# Substitutions in a minibinder against a DUF3574 protein

One arginine stands apart in the site on this target, a DUF3574 domain-containing protein from Burkholderiales. Far in sequence from the helix that forms most of the site, it hydrogen-bonds to the backbone at the very end of an 87-residue minibinder. All structures and binding effects here are computed, not measured.

Target sequence: MQLMSNVRRRRNKMPRYLLAIFAFAAITQSGCAIHGQARCPSGEQASTNELTYFGTAKPGGVVSPEEWASYLAKSVTPRFPAGLSVWPAAGQWQSAQGSIVKEASFVLSLVYTPSEANEVAIRALVSEYKLQFQQEAVLRVKSHVCVSL

Starting binder: MVLVLKLTEEQFEEVEEDIREYIRNVKDKKLKKQLKFALKNVPEGDSSYDDDDGDYDYTFFVFDDKDDMENFKDFLEQFEDLEVIEV

The predicted pose of the binder on its target:
């Protein structure tokens, strides 16, 4: 059909035909159960702790505390109404030119049960941030945790 | 407000030109830029925990205006087998 070759080129998914090759080799109980995937003690629930780092530098200025608060209220809490934690942070790295670059940031902490729905929700709130504040990237760090209340 | 397309690469390739034509016909420059951003803003690494089944990509269309979102959703609903999720 009307094939357009101008599709996004940044996808990093494994090519489907390579998966088929492995499936052929596999008979595959290759669902290697991840041995050592953490089991939680009785009374605790296996969950993901998401730490997402939001830079505040943007064209023409910085993300203000008011803009950040509005973003949390409109984009994050509706998707994760059970709660969130945030704290300010300072980012620092070395540029390609060798100079030290500094940027204030916010860290969002969410605890959730792993699921496609929750992953899509995180990616959606990240997409909203990147668009609203013209960000190229948002760092996500996920940890497996045991949770109790 | 976000609409998410969950498609395989092949499925996306089948509809991509129609989506780009929709975007070309958008008159509001801000909305046009927002829709183009969705098509450019693909995560770098493989962030999925894929099994051997179904290699889906997610494309995230962000909207400031509910009517703009509904119009785009109505456009998308004309395609068969297109999974559209409001998030």
């Amino acid at each position: 059909m009307q094939l357009m070759s101008n599709v996004r080129r940044r996808r990093n998914k494994m090519p489907r035909y390579l998966l088929a090759i492995f499936a052929f080799a596999a008979i595959t109980q290759s669902g290697c159960a991840i041995h050592g995937q953490a089991r939680c003690p009785s009374g605790e629930q296996a969950s993901t702790n998401e730490l997402t780092y939001f830079g505040t530098a943007k064209p023409g200025g910085v993300v203000s505390p008011e803009e950040w608060a509005s973003y949390l209220a409109k984009s994050v809490t509706p998707r994760f109404p059970a709660g969130l934690s945030v704290w300010p942070a300072a980012g620092q790295w070395q540029s390609a030119q060798g100079s030290i670059v500094k940027e204030a940031s916010f860290v969002l902490s969410l605890v959730y049960t792993p699921s496609e729905a929750n992953e899509v929700a995180i990616r959606a709130l990240v997409s909203e941030y990147k668009l609203q504040f013209q960000q190229e990237a948002v760092l996500r760090v996920k940890s497996h945790v045991c949770v109790s209340l | 407000m976000v609409l998410v397309l969950k498609l395989t690469e092949e499925q996306f390739e089948e509809v991509e030109e129609d989506i780009r034509e929709y975007i070309r016909n958008v008159k509001d420059k801000k909305l046009k830029k927002q829709l183009k951003f969705a098509l450019k803003n693909v995560p770098e690494g493989d962030s999925s925990y894929d099994d051997d089944d179904g290699d889906y990509d997610y494309t995230f269309f962000v909207f400031d205006d509910k009517d703009d979102m509904e119009n785009f959703k109505d456009f998308l609903e004309q395609f068969e087998d297109l999974e559209v999720i409001e998030v």

The binder lays its strands and second helix against the target helix running from Glu116 to Leu131. Each round modifies the reference, the best design so far, and substitutions carry forward only when the variant outranks it.

## Round 1: Lys6His

Lys6His comes out behind in the prediction. Lys6, on the binder's first strand, forms a salt bridge with target Glu116, which the shorter, mostly neutral histidine only grazes. The pose shifts, and binder Val87 loses target Ala121. The missing charge pair is the likely cost.

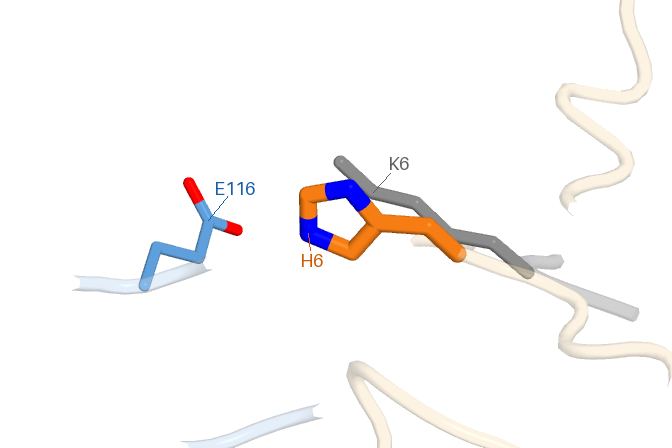
Lys6His beside target Glu116, with the old side chain gray, the new one orange and the target blue. The close-ups each come from a single predicted structure, whose polar contacts are dashed; the description keeps to bonds found in a majority of the models.

## Round 2: Lys6Ala and Tyr56Phe

Lys6Ala with Tyr56Phe is far inferior by the score, and the binder cannot be placed reliably. Alanine cannot keep the salt bridge to target Glu116, while loop residue Tyr56 has no stable contact to lose. That points toward position 6, without isolating it.

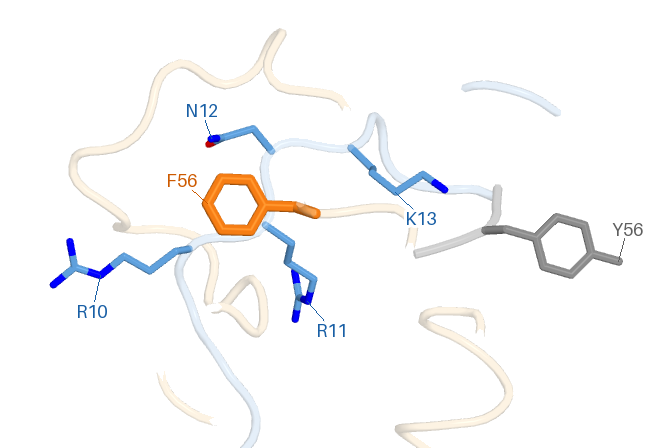
Tyr56Phe overlaid on the reference pose, near target Arg10, Arg11, Asn12 and Lys13.

## Round 3: Gln34Ile and Tyr58His

Together, Gln34Ile and Tyr58His are predicted to be harmful. On the binder's second helix, Ile34 still rests against target Leu131. On its second strand, His58 keeps tyrosine's contacts with target Glu116 and Val120 and adds a backbone hydrogen bond to Arg123. These contacts do not explain the decline.

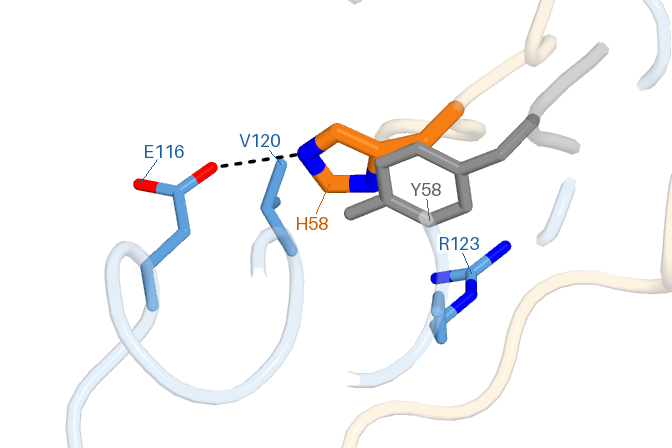
Tyr58His with target Glu116, Val120 and Arg123.

## Round 4: Glu16Tyr and Glu17Val

The variant carrying Glu16Tyr and Glu17Val is inferior by the score. Neither position, on the binder's first helix, holds the target before or after. Losing two acids might weaken the attraction to the target's arginine-rich N-terminal stretch, but no contact shows this.

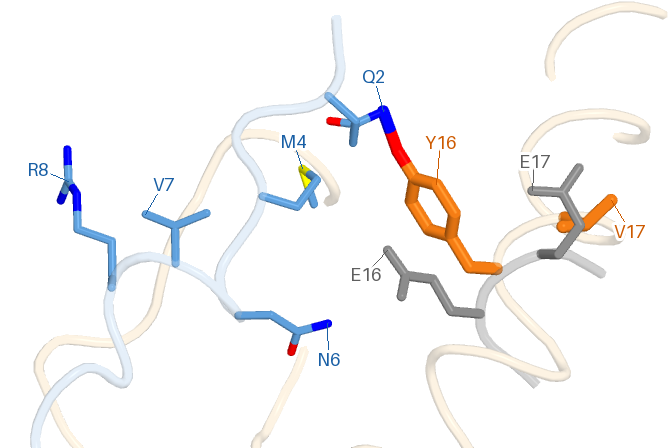
Glu16Tyr and Glu17Val with target Gln2, Met4, Asn6, Val7 and Arg8.

## Round 5: Glu16Leu and Ser47Val

Glu16Leu plus Ser47Val is predicted to be harmless but no improvement, so the reference stays. Binder position 16 still lacks a partner. In a loop, Val47 gains packing against target Glu119 and Arg123, and binder Lys6 adds packing against Glu116. Extra contacts need not make a better design.

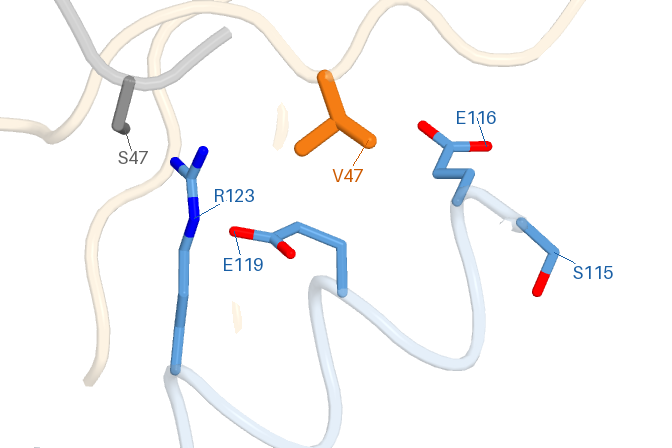
Ser47Val near target Glu119 and Arg123, with the old binder overlaid on the new pose.

## Round 6: Val87Asp

Val87Asp comes out far behind in the prediction. Val87 ends the binder's third strand, bonding through its backbone to target Arg79 and nestling against Arg79, Val120, Ala121 and Ala124. With aspartate, no dependable pose emerges. A charged side chain probably suits this largely nonpolar patch poorly, despite the nearby arginine.

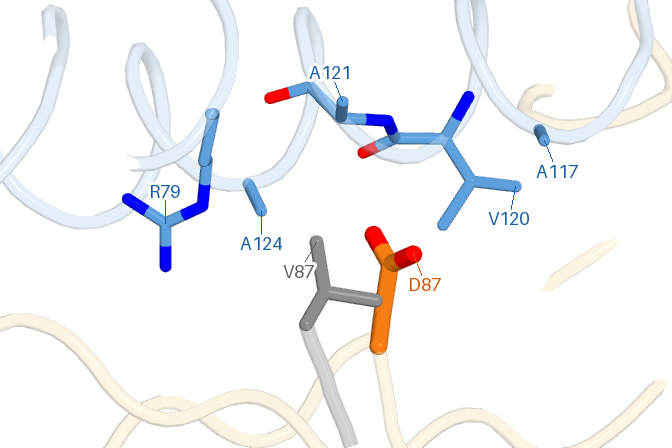
Val87Asp overlaid on the reference pose, among target Arg79, Val120, Ala121 and Ala124.

## Round 7: Glu9Lys and Glu44Gly

Glu9Lys and Glu44Gly leave the design about level by the score and are not kept. Neither binder loop position has a lasting target contact before or after, which fits the outcome, although the binder adopts a different pose.

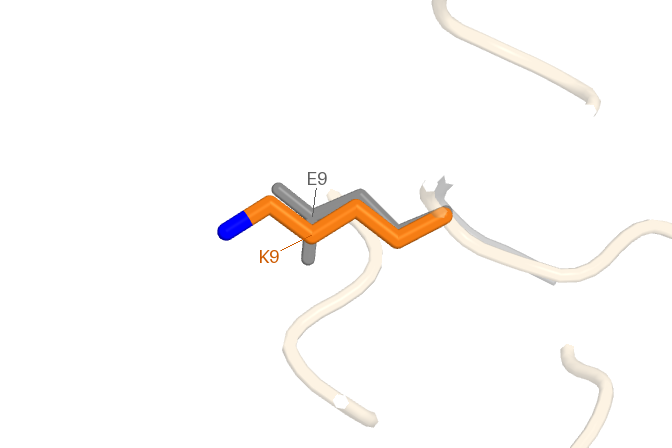
Glu9Lys with the old binder overlaid on the new pose and no target residue close enough to draw.

## Round 8: Asp50Asn and Val87Leu

Pairing Asp50Asn with Val87Leu is predicted to be very harmful, leaving the binder's placement uncertain. Loop residue Asp50 has no regular partner in the reference. Leucine is nonpolar like valine but branches farther out, and may fit poorly against target Val120, Ala121 and Ala124. Either substitution could contribute.

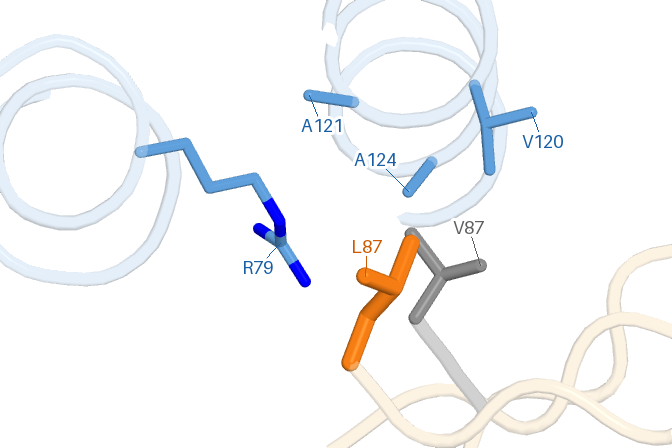
Val87Leu with target Arg79, Val120, Ala121 and Ala124.

## Round 9: Gln34Asn

Gln34Asn is superior by the score and becomes the reference. Both amides lean on target Leu131 from the binder's second helix. Asparagine is one methylene shorter and may let the binder settle more comfortably as the pose shifts, though the unchanged contact offers no clear explanation.

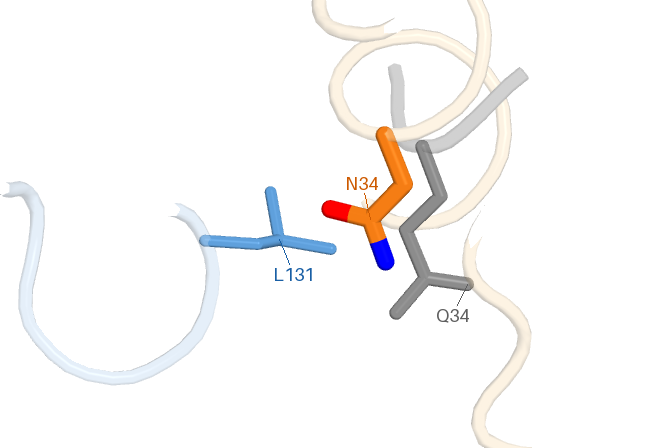
Gln34Asn beside target Leu131.

## Round 10: Asp46Phe and Val62Leu

With Asp46Phe and Val62Leu, the design falls far behind in the prediction and has no trustworthy pose. Val62, on the binder's second strand, sits against target Ser127, Glu128 and Leu131, whereas loop residue Asp46 has no firm contact. Leucine lacks the beta branching that favors strands, a possible cause, but the new phenylalanine could also matter.

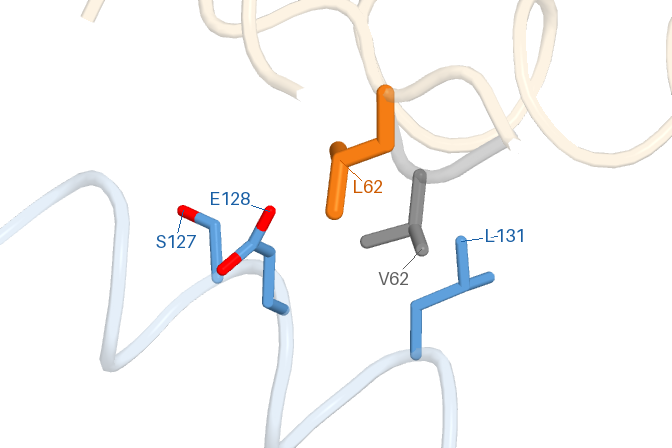
Val62Leu with target Ser127, Glu128 and Leu131.

## Round 11: Glu9Ala and Gly54Phe

By the score, Glu9Ala with Gly54Phe is inferior. Binder Glu9 only brushes target Arg16, and alanine loses that touch. Position 54 engages the target with neither residue. Replacing glycine may restrict its loop, but the contacts say little.

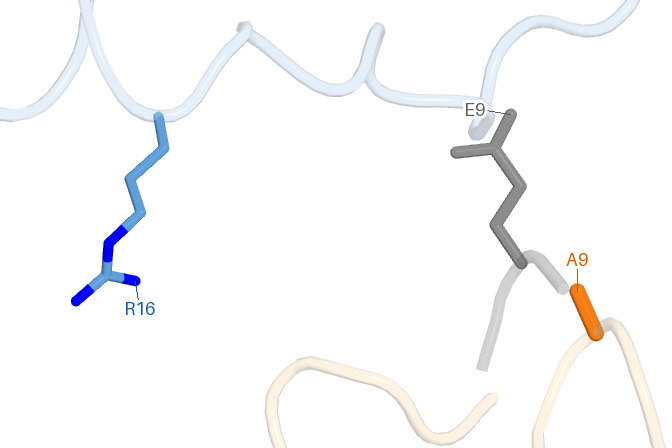
Glu9Ala near target Arg16.

## Round 12: Asn41Asp and Val62Ile

Asn41Asp and Val62Ile come out ahead in the prediction, and both carry forward. Loop residue Asn41, hydrogen-bonded to target Lys130 at the start, has no stable partner in the current reference. Asp41 forms a salt bridge with Lys130 and a hydrogen bond to target Ser127. Ile62 retains valine's beta branching and its packing against target Ser127, Glu128 and Leu131. The new charge pair is a plausible benefit, though neither substitution is tested alone.

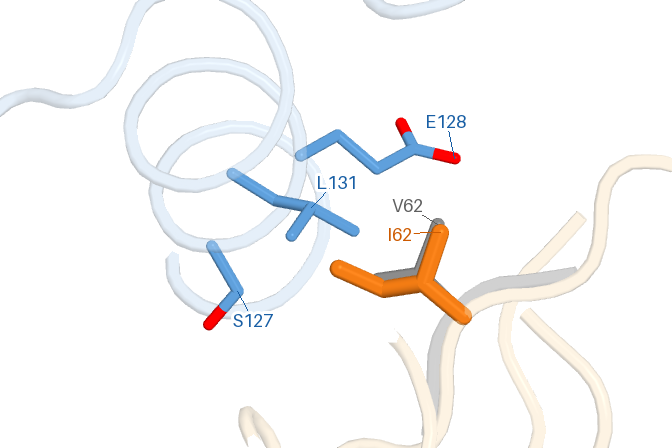
Val62Ile against target Ser127, Glu128 and Leu131, with the old binder overlaid on the new pose.

## Round 13: Glu13Gln and Tyr58Ser

Glu13Gln with Tyr58Ser is predicted to be severely harmful, and no convincing complex forms. Binder Tyr58 hydrogen-bonds to target Glu116 and covers Glu116 and Val120, and serine is probably too short for either job. Glu13, on the binder's first helix, has no persistent contact, so suspicion falls mainly on the lost ring.

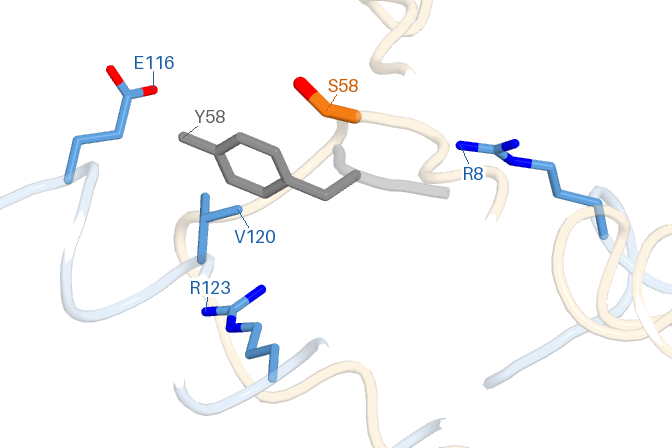
Tyr58Ser overlaid on the reference pose, with target Arg8, Glu116, Val120 and Arg123.

## Round 14: Asp53Leu and Val87Gln

Asp53Leu and Val87Gln are jointly predicted to be helpful and enter the reference. Where Asp53 has no steady partner, Leu53 lies against target Glu116, Glu119 and Arg123, replacing an acid with nonpolar surface beside two glutamates. In the same binder loop, Asp52 now meets target Ser115, and Asp50 forms a salt bridge with Arg123 while nearing the like-charged Glu119.

Gln87 keeps the backbone bond to target Arg79 and the packing against Val120, Ala121 and Ala124, and its neutral amide adds a hydrogen bond to Arg79. Either substitution could account for the gain.

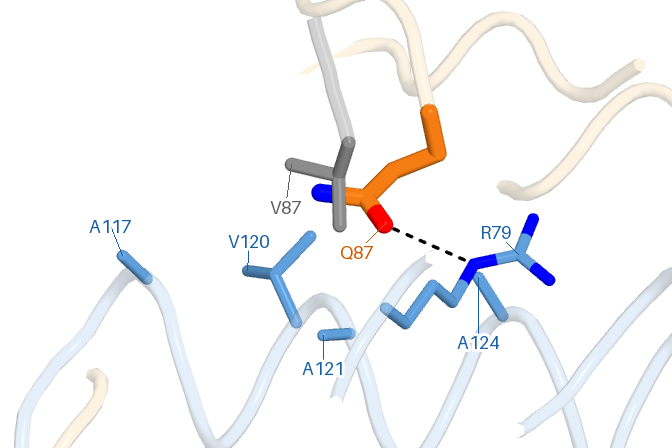
Val87Gln with target Arg79, Val120, Ala121 and Ala124.

## Round 15: Val2Thr

Val2Thr is far inferior by the score. Val2, on the binder's first strand, rests against target Ala124 and Glu128, while the variant has no reliable pose. Threonine has nearly the same shape but swaps a methyl for a hydroxyl, suggesting that this spot needs nonpolar surface.

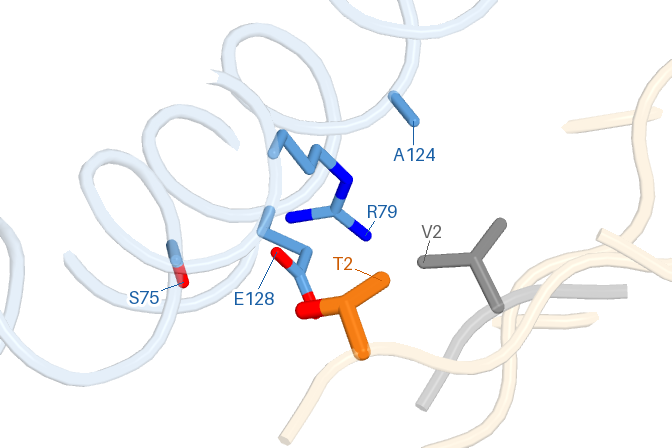
Val2Thr overlaid on the reference pose, near target Ser75, Arg79, Ala124 and Glu128.

## Round 16: Ser48Asp

Ser48Asp comes out about even in the prediction and is not retained. The binder's loop serine has no consistent contact, and aspartate merely skims target Arg11 and Asn12, apparently too lightly for its charge to help.

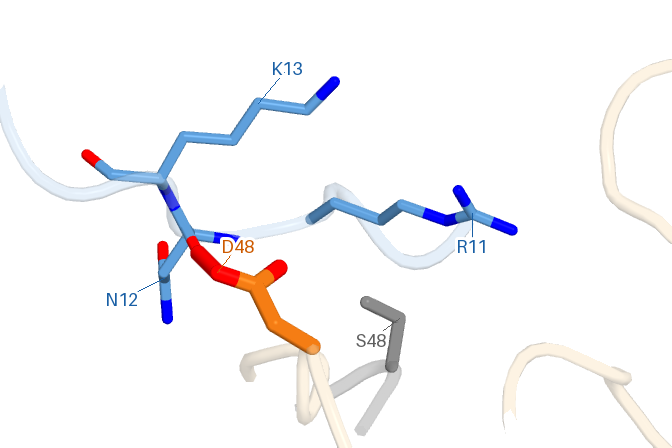
Ser48Asp near target Arg11, Asn12 and Lys13, with the old binder overlaid on the new pose.

## Round 17: Val2Met and Gln87Lys

Val2Met and Gln87Lys put the design far behind in the prediction, without a dependable pose. Methionine may be too long for valine's place against target Ala124 and Glu128. Lysine replaces a hydrogen-bond partner of target Arg79 with a charge that could repel it. The two effects cannot be separated.

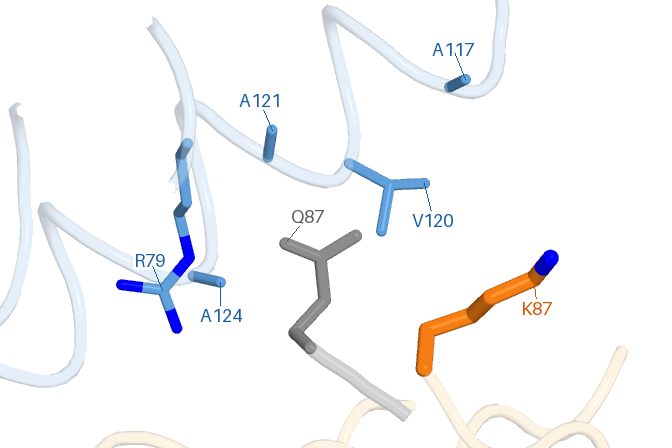
Gln87Lys overlaid on the reference pose, with target Arg79, Val120, Ala121 and Ala124.

## Round 18: Ser48Leu and Gln87Glu

Ser48Leu combined with Gln87Glu is predicted to be strongly harmful, and the binder's position becomes uncertain. Binder Ser48 has no firm contact to give up. Glutamate could in principle pair with target Arg79, but, like aspartate earlier, it probably pays for bringing charge against Val120, Ala121 and Ala124. The leucine may contribute too.

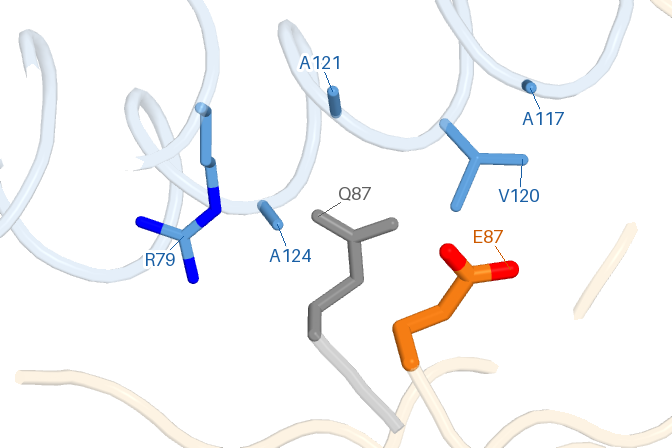
Gln87Glu overlaid on the reference pose, with target Arg79, Val120, Ala121 and Ala124.

## The final design

The best design is the reference from round 14, carrying Gln34Asn, Asn41Asp, Asp53Leu, Val62Ile and Val87Gln. It is far superior to the start by the score, and its interface is predicted with confidence.

Final binder: MVLVLKLTEEQFEEVEEDIREYIRNVKDKKLKKNLKFALKDVPEGDSSYDDDLGDYDYTFFIFDDKDDMENFKDFLEQFEDLEVIEQ

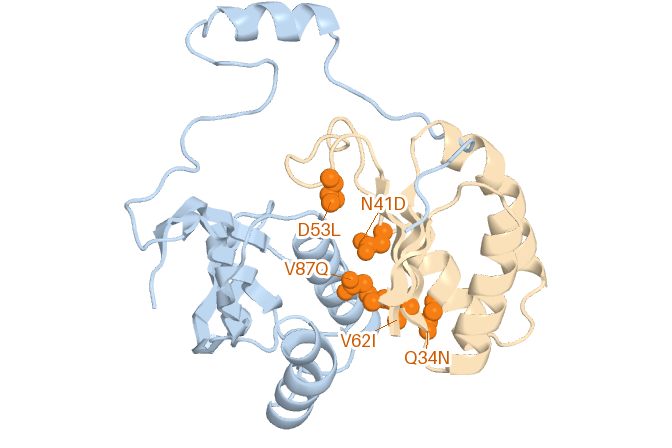
The whole final complex, with the target pale blue, the binder pale orange and side chains that differ from the start as orange spheres.

## What this target wants from a binder

The predictions favor a nonpolar strand surface against the target helix. Binder Val2, Val4, Tyr58 and Phe60 together cover target Val120 and Ala124, while a beta-branched residue at 62, Phe37 and the short amide of Asn34 meet target Leu131. Around these, the favored design pairs binder Lys6 with target Glu116, Asp41 with Lys130 and Asp50 with Arg123, and adds loop packing through Leu53. Position 87 does best with valine or glutamine, uncharged residues that fit the patch beside target Arg79. The evidence for Asp41, Leu53, Ile62 and Gln87 comes from paired substitutions.

The predictions argue most directly against a hydroxyl at binder position 2, an acid at 87 and the loss of Lys6. Paired substitutions also cast doubt on methionine at 2, smaller replacements for Tyr58, leucine at 62, and leucine or lysine at 87. New loop contacts at 47 and 48 bring no predicted gain.